Scientist: The target is a DUF4468 domain-containing protein from Bacteroidota, possibly just one domain of it: MNIKYLVIALFCLFSFSKTYSQSNIFSDTVSYSKWKLSKNDVYKIFKGKLKKIQPSDTLKIEETEDKNIFSGKGFFLYNHNINFDTTDAFLNKTYVGQVHGSIHYNIKIEFQKKIMIVSVSDFNHIAKGMRYGKKSLGKNIFVKPKPSKDEESVWLEKVRMDMVNYCNRFNVRFKLWFMVNLL

The starting minibinder is: SKEKDRLIDAKLKKFKKRKKAFMKESKRKKAAAGGNEEEKERIRDELFDQLQALMQEYEREVDEIE

Co-folded model of the target and the binder:
Amino acid sequence: MNIKYLVIALFCLFSFSKTYSQSNIFSDTVSYSKWKLSKNDVYKIFKGKLKKIQPSDTLKIEETEDKNIFSGKGFFLYNHNINFDTTDAFLNKTYVGQVHGSIHYNIKIEFQKKIMIVSVSDFNHIAKGMRYGKKSLGKNIFVKPKPSKDEESVWLEKVRMDMVNYCNRFNVRFKLWFMVNLL
Amino acid sequence: SKEKDRLIDAKLKKFKKRKKAFMKESKRKKAAAGGNEEEKERIRDELFDQLQALMQEYEREVDEIE
Repeated sequence: MNIKYLVIALFCLFSFSKTYSQSNIFSDTVSYSKWKLSKNDVYKIFKGKLKKIQPSDTLKIEETEDKNIFSGKGFFLYNHNINFDTTDAFLNKTYVGQVHGSIHYNIKIEFQKKIMIVSVSDFNHIAKGMRYGKKSLGKNIFVKPKPSKDEESVWLEKVRMDMVNYCNRFNVRFKLWFMVNLL
Repeated sequence: SKEKDRLIDAKLKKFKKRKKAFMKESKRKKAAAGGNEEEKERIRDELFDQLQALMQEYEREVDEIE
């Protein structure tokens, strides 16, 4: 085997491993038989019928070359108010809004013989806060930062933990939304 | 068997009725909340908890029939 091809193969394996970080991928299943669904029923939903039910109006799902796999990209708003300082309202206001913006994600839907697998991954926080500055967590929502005692770092960790909880709840809500519209 | 299919169909019909009722009540509560976005988010969370419980109940009922 040519050494060049071995190096390329090793690089792909390492890249693939990083893409499948457990904290960045959430998967769940739906049984066709238990819910008396056909593959066709599910297929119709992913051909665009669900655009009206998504919490974000920007979820777009596309067929891949593999007819059993759909992929998509979307986002939802993050406008939670995690207090920085409860005694100084102006200072609190200048921090709270710095993280407001959107959380983007990828979705993959894979049709198997008797089940469908729904996966949500690659959460990416993008702050919009133009007037008071902005603090994007980026792809590090699920990455615990180095401990620090300074006030801003403590506050930002509270924000991160809130985002983790919100992303986890989004995964559950997406499956429920999907099922509600199939039924 | 045909008897099992009939029983499951009845459970699915019950599920769909209860789902519709939860969604209608949630819509009413959200309308009553007006511009209170925090209250609307709480109401959405309640609906999803109710629907998740309802889906789990249906799955258990189907498992018992089979």

Colleague: All structures and binding changes here are predictions, not measurements.

Scientist: True or false: mutating the binder with F48D and Y58A is predicted to cost it binding.

Colleague: True, a great deal. In the parent sequence, F48 lies against target R173 and L176, while Y58 rests on target W35 and hydrogen-bonds to the K34 backbone. The variant cannot be placed reliably, plausibly because both aromatic surfaces are gone.

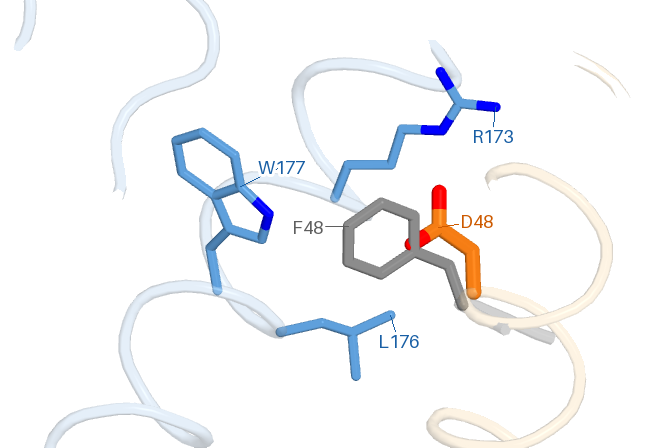
F48D near target R173, L176 and W177, with the old side chain gray, the new one orange and target residues blue. In every panel, a dashed line is a polar contact in that particular model; the discussion ignores those that don't recur across predictions.

Scientist: In a word or two, what is the predicted consequence of K19E with M23E?

Colleague: Steep decline. Binder K19 hydrogen-bonds to the backbone of target V180 and L183, and M23 touches V180. The variant's position is uncertain, but glutamates should suit neither backbone carbonyls nor a greasy valine.

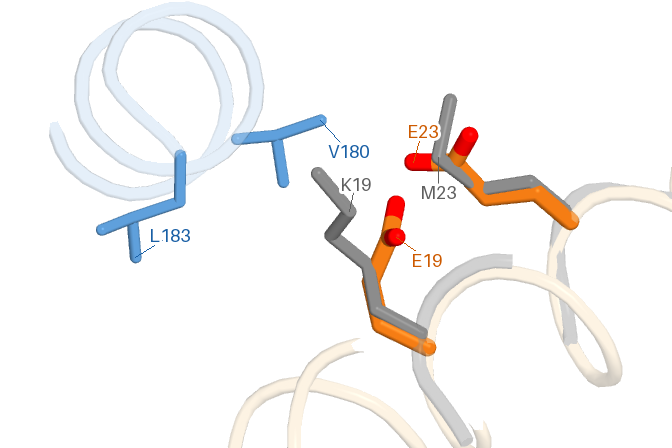
K19E and M23E beside target V180 and L183.

Scientist: Evaluate the effect of F15R and F48M on affinity.

Colleague: Predicted affinity falls sharply, and no trustworthy complex emerges. Binder F15 normally nestles against target W35 and L183, where a charged arginine seems a poor substitute, though the loss of the ring at 48 could also contribute.

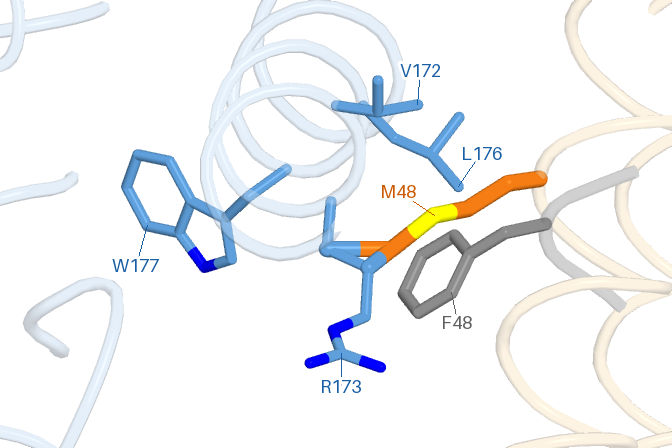
F48M among target V172, R173, L176 and W177.

Scientist: Frankly, are K19L and D45E bad news for binding?

Colleague: Yes, modelled binding suffers badly. Leucine cannot supply K19's side-chain hydrogen bonds, and the longer glutamate might disturb binder D45's salt bridge to target R173. Without a dependable structure, that remains inference.

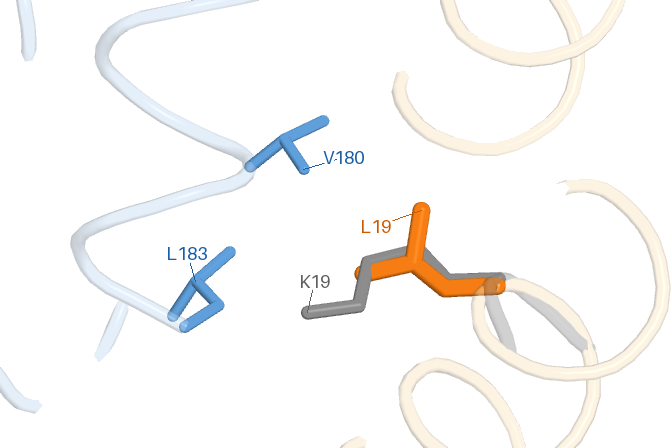
K19L next to target V180 and L183.

Scientist: Do K19N and F48M weaken or strengthen binding?

Colleague: Neither; the prediction is about level, and the parent sequence stays. Binder N19 only grazes target V180, and M48 keeps the contact with target R173 but not L176. So K19's hydrogen bonds are dispensable here. Since F48M is tolerated in this pair, F15R looks the likelier culprit earlier.

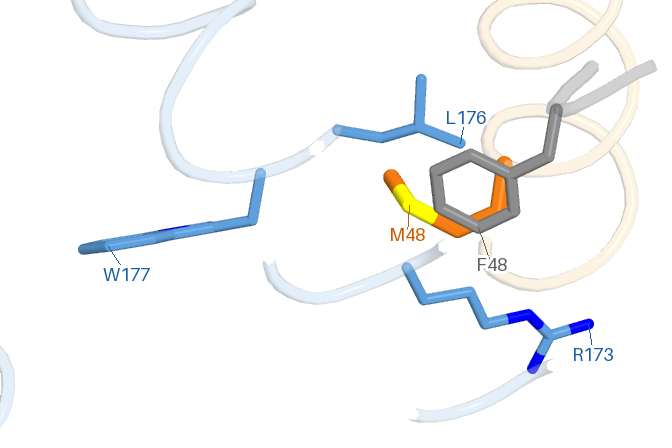
F48M alongside target R173, L176 and W177.

Scientist: True or false: D5T with F15I would cost binding.

Colleague: True, the predicted loss is large, with no clear docking arrangement. Binder D5 makes a backbone hydrogen bond with target K36. Isoleucine at 15 stays hydrophobic, but may lack the ring's reach across target W35 and L183.

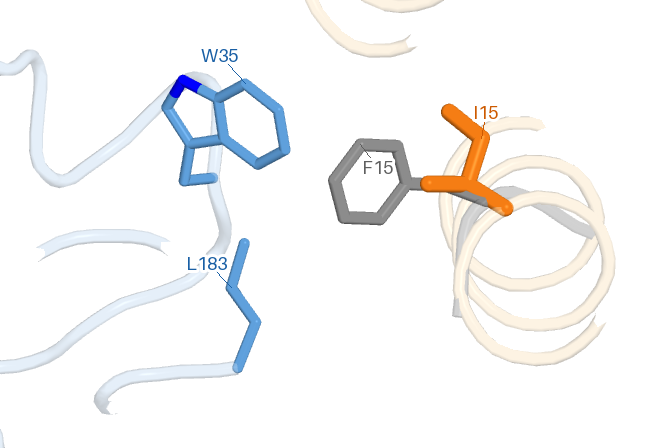
F15I by target W35 and L183.

Scientist: Sum up the prediction for L12T with V62I.

Colleague: Decline. Binder L12 leans on target K36 and V62 on target K34, presumably along the lysines' hydrocarbon stems. The variant docks differently, and neither replacement keeps a stable contact. Threonine offers less nonpolar surface, though the extra bulk at 62 could matter too.

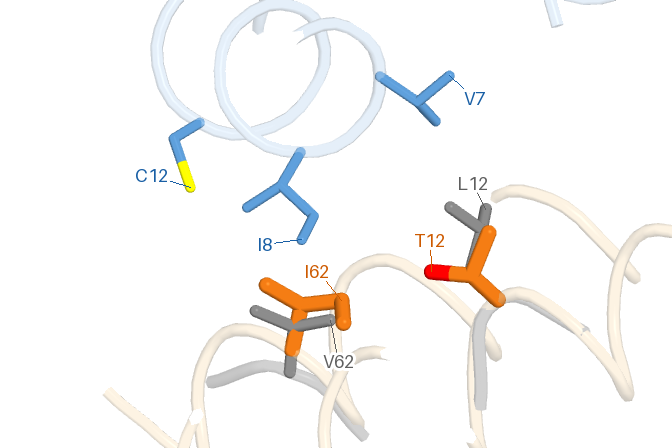
L12T and V62I, with target V7, I8 and C12.

Scientist: How do L51F and Y58W affect affinity?

Colleague: Computed affinity drops steeply, and the binder's placement becomes doubtful. Binder L51 only brushes target L176 and V180, so there might seem to be room for a ring. But phenylalanine could crowd that gap, and tryptophan at 58 lacks the hydroxyl that likely bonds to the target K34 backbone.

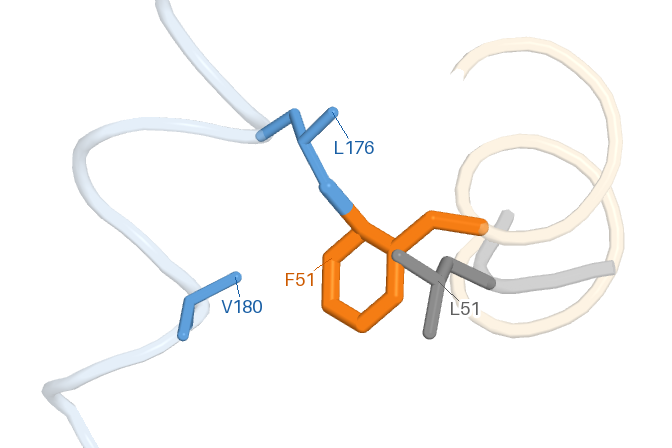
L51F facing target L176 and V180.

Scientist: Straight talk: are R44D and M55K bad news?

Colleague: No, predicted binding rises greatly, and this becomes the parent sequence. Binder R44 had no lasting contact, whereas D44 meets target L176. M55 touched target W35, L176 and M179; K55 lies along W35 and L183, probably using its hydrocarbon stem.

The binder also shifts. Its L47 reaches target L176, and its F48 trades target R173 for V172 and K175, while its Q52 leaves L176. That new fit may explain the gain, as may removing an arginine near a positively charged target helix. Neither mutation can be credited alone.

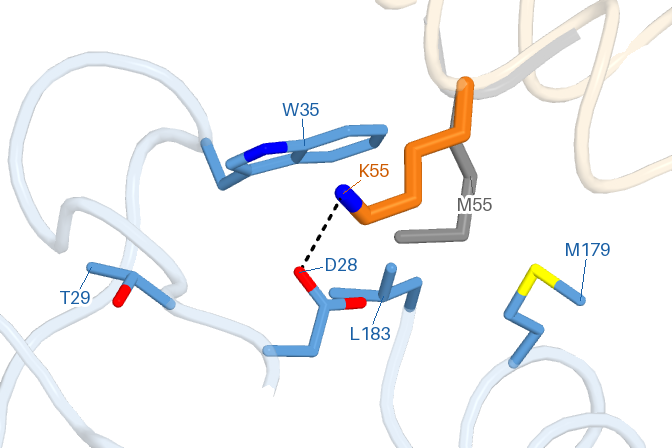
M55K amid target D28, T29, W35, M179 and L183.

Scientist: Do K19R and E59K weaken or strengthen that new parent sequence's binding?

Colleague: They weaken it severely in the prediction, leaving no credible complex. Binder K19 now hydrogen-bonds to the backbone of target M179, V180 and L183, a spot that may not fit arginine's broad tip. Binder E59 accepts a hydrogen bond from target W35, which lysine cannot do.

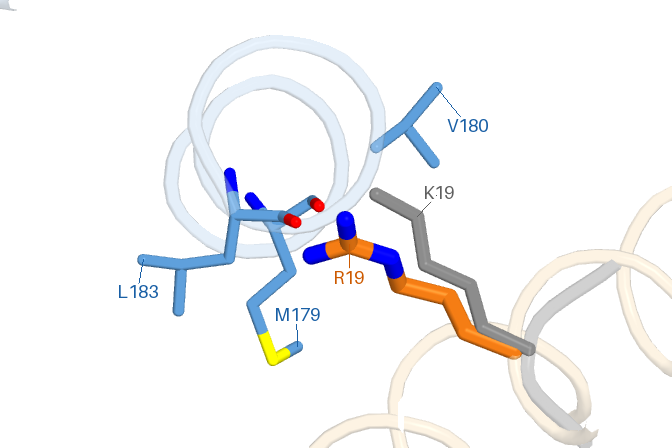
K19R close to target M179, V180 and L183.

Scientist: True or false: K19V with E41V would give up some binding.

Colleague: True, much of it by prediction, and the docking is unresolved. Valine is too short and nonpolar to replace K19's bonds to the target backbone. Binder E41 only skims target R169 and R173, but its charge may still attract them.

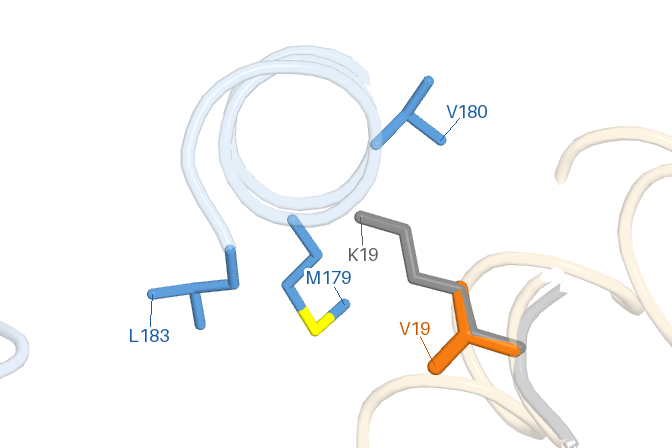
K19V opposite target M179, V180 and L183.

Scientist: Briefly, what is the expected consequence of K19M with Y58M?

Colleague: Major decline. The binder adopts another orientation. Its M19 touches target L10, M179 and L183 without the hydrogen bonds, and its M58 abandons target K34 and W35 for L10. Losing two polar anchors may leave little to specify where the binder sits.

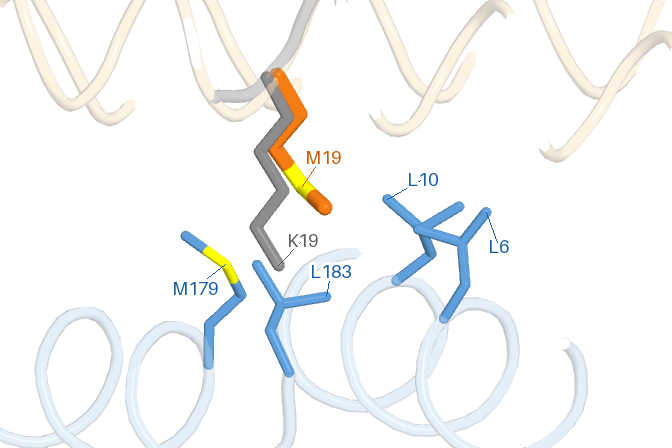
K19M with target L6, L10, M179 and L183.

Scientist: Assess the effect of I8D and F15V on affinity.

Colleague: Modelled affinity decreases, and the binder slides. Its I8 rested against target K36, which D8 hardly reaches despite the opposite charge. V15 retains target W35 but loses L183. Both changes remove hydrophobic surface, a plausible cause.

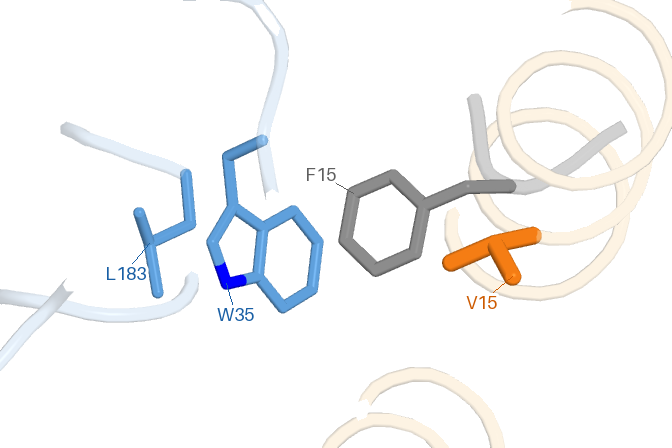
F15V against target W35 and L183.

Scientist: Honestly, do K16M and E59Y spell trouble?

Colleague: Yes, expected binding suffers heavily, with no convincing placement. Binder K16 has only a glancing contact with target L183, while E59 both touches and hydrogen-bonds to target W35. Replacing that carboxylate with a bulky ring is the more obvious suspect.

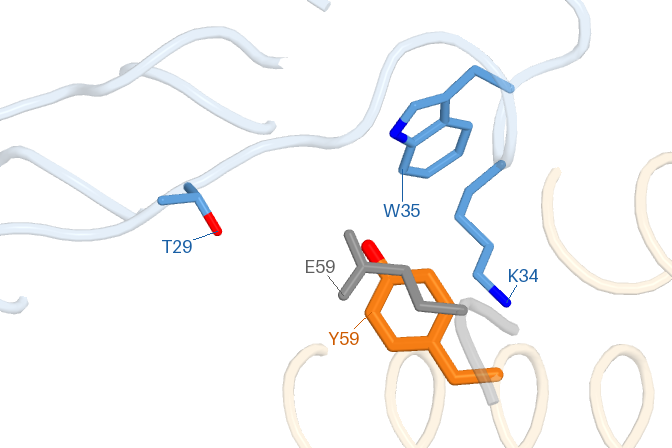
E59Y near target T29, K34 and W35.

Scientist: Is binding weaker or stronger with L12F and K19F?

Colleague: Far weaker, as predicted, and the binding mode is unclear. Binder L12 fits against target W35 and K36, where a rigid ring may be too large. Phenylalanine at 19 cannot hydrogen-bond to the target backbone.

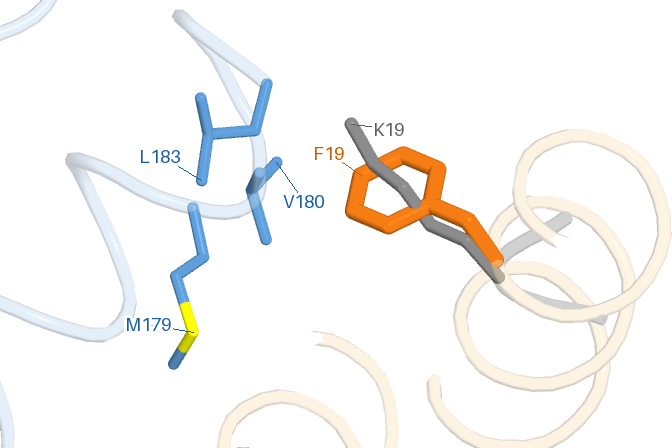
K19F beside target M179, V180 and L183.

Scientist: True or false: M23V with F48Y would cost binding.

Colleague: False; it gains predicted binding and becomes the parent sequence. Binder V23 still touches target V180, and Y48 covers target V172, K175, L176 and M179, as F48 did. Both keep their nonpolar surfaces in place, but unchanged partners do not explain the gain or reveal which mutation supplies it.

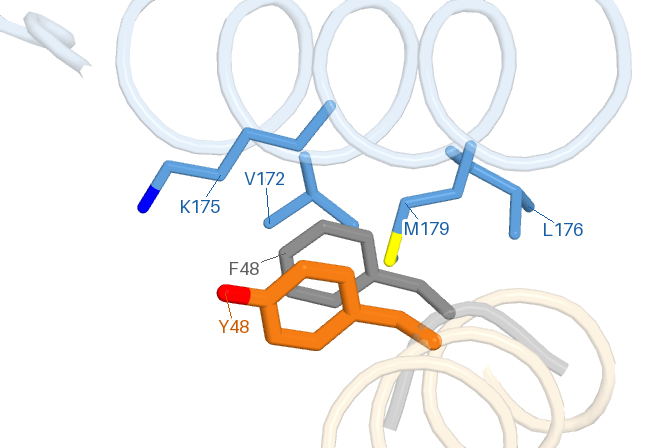
F48Y across target V172, K175, L176 and M179.

Scientist: Which design is best overall?

Colleague: The one carrying M23V, R44D, F48Y and M55K, with a confidently modelled interface and far better predicted binding than the start: SKEKDRLIDAKLKKFKKRKKAFVKESKRKKAAAGGNEEEKERIDDELYDQLQALKQEYEREVDEIE

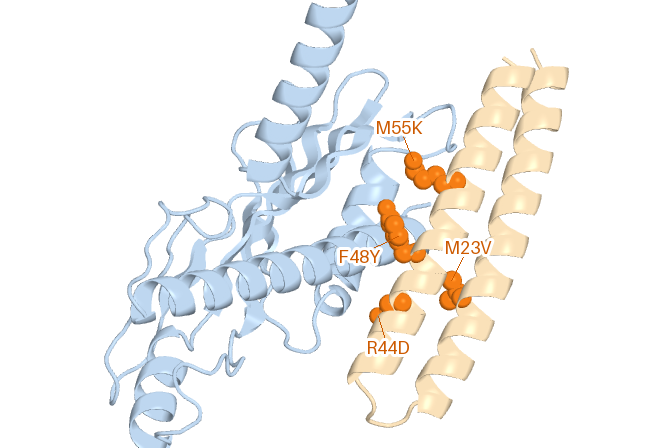
The final complex, with the target pale blue, the binder pale orange and side chains differing from the start as orange spheres.

Scientist: What does this target want from a binder?

Colleague: The predictions favor two helices covering the target's K34–K36 loop and its helix around L176, though paired mutations make each position's role an inference.

At the loop, they favor hydrophobic binder I8 and L12 against target K36, and F15 spanning target W35 and L183. Binder K55's long stem and Y58's ring also cover W35. Polar contacts surround them: binder Y58 bonds to the target K34 backbone and E59 to W35, while binder D9 and D63 pair with target K36 and K34.

Along the target helix, they favor an aromatic at binder 48, leucines at 47 and 51, and a modest hydrophobe at 23. Binder D44 sits by target L176, and D45 pairs with target R169. Lysine is preferred at binder 19 for bonding to the target backbone, although asparagine is tolerated alongside F48M in the starting design.

The combinations to avoid, on these predictions, shrink or charge F15, put acids at 8, 23 or 48, make 19 hydrophobic, add rings at 12 or 51, or replace Y58 or E59.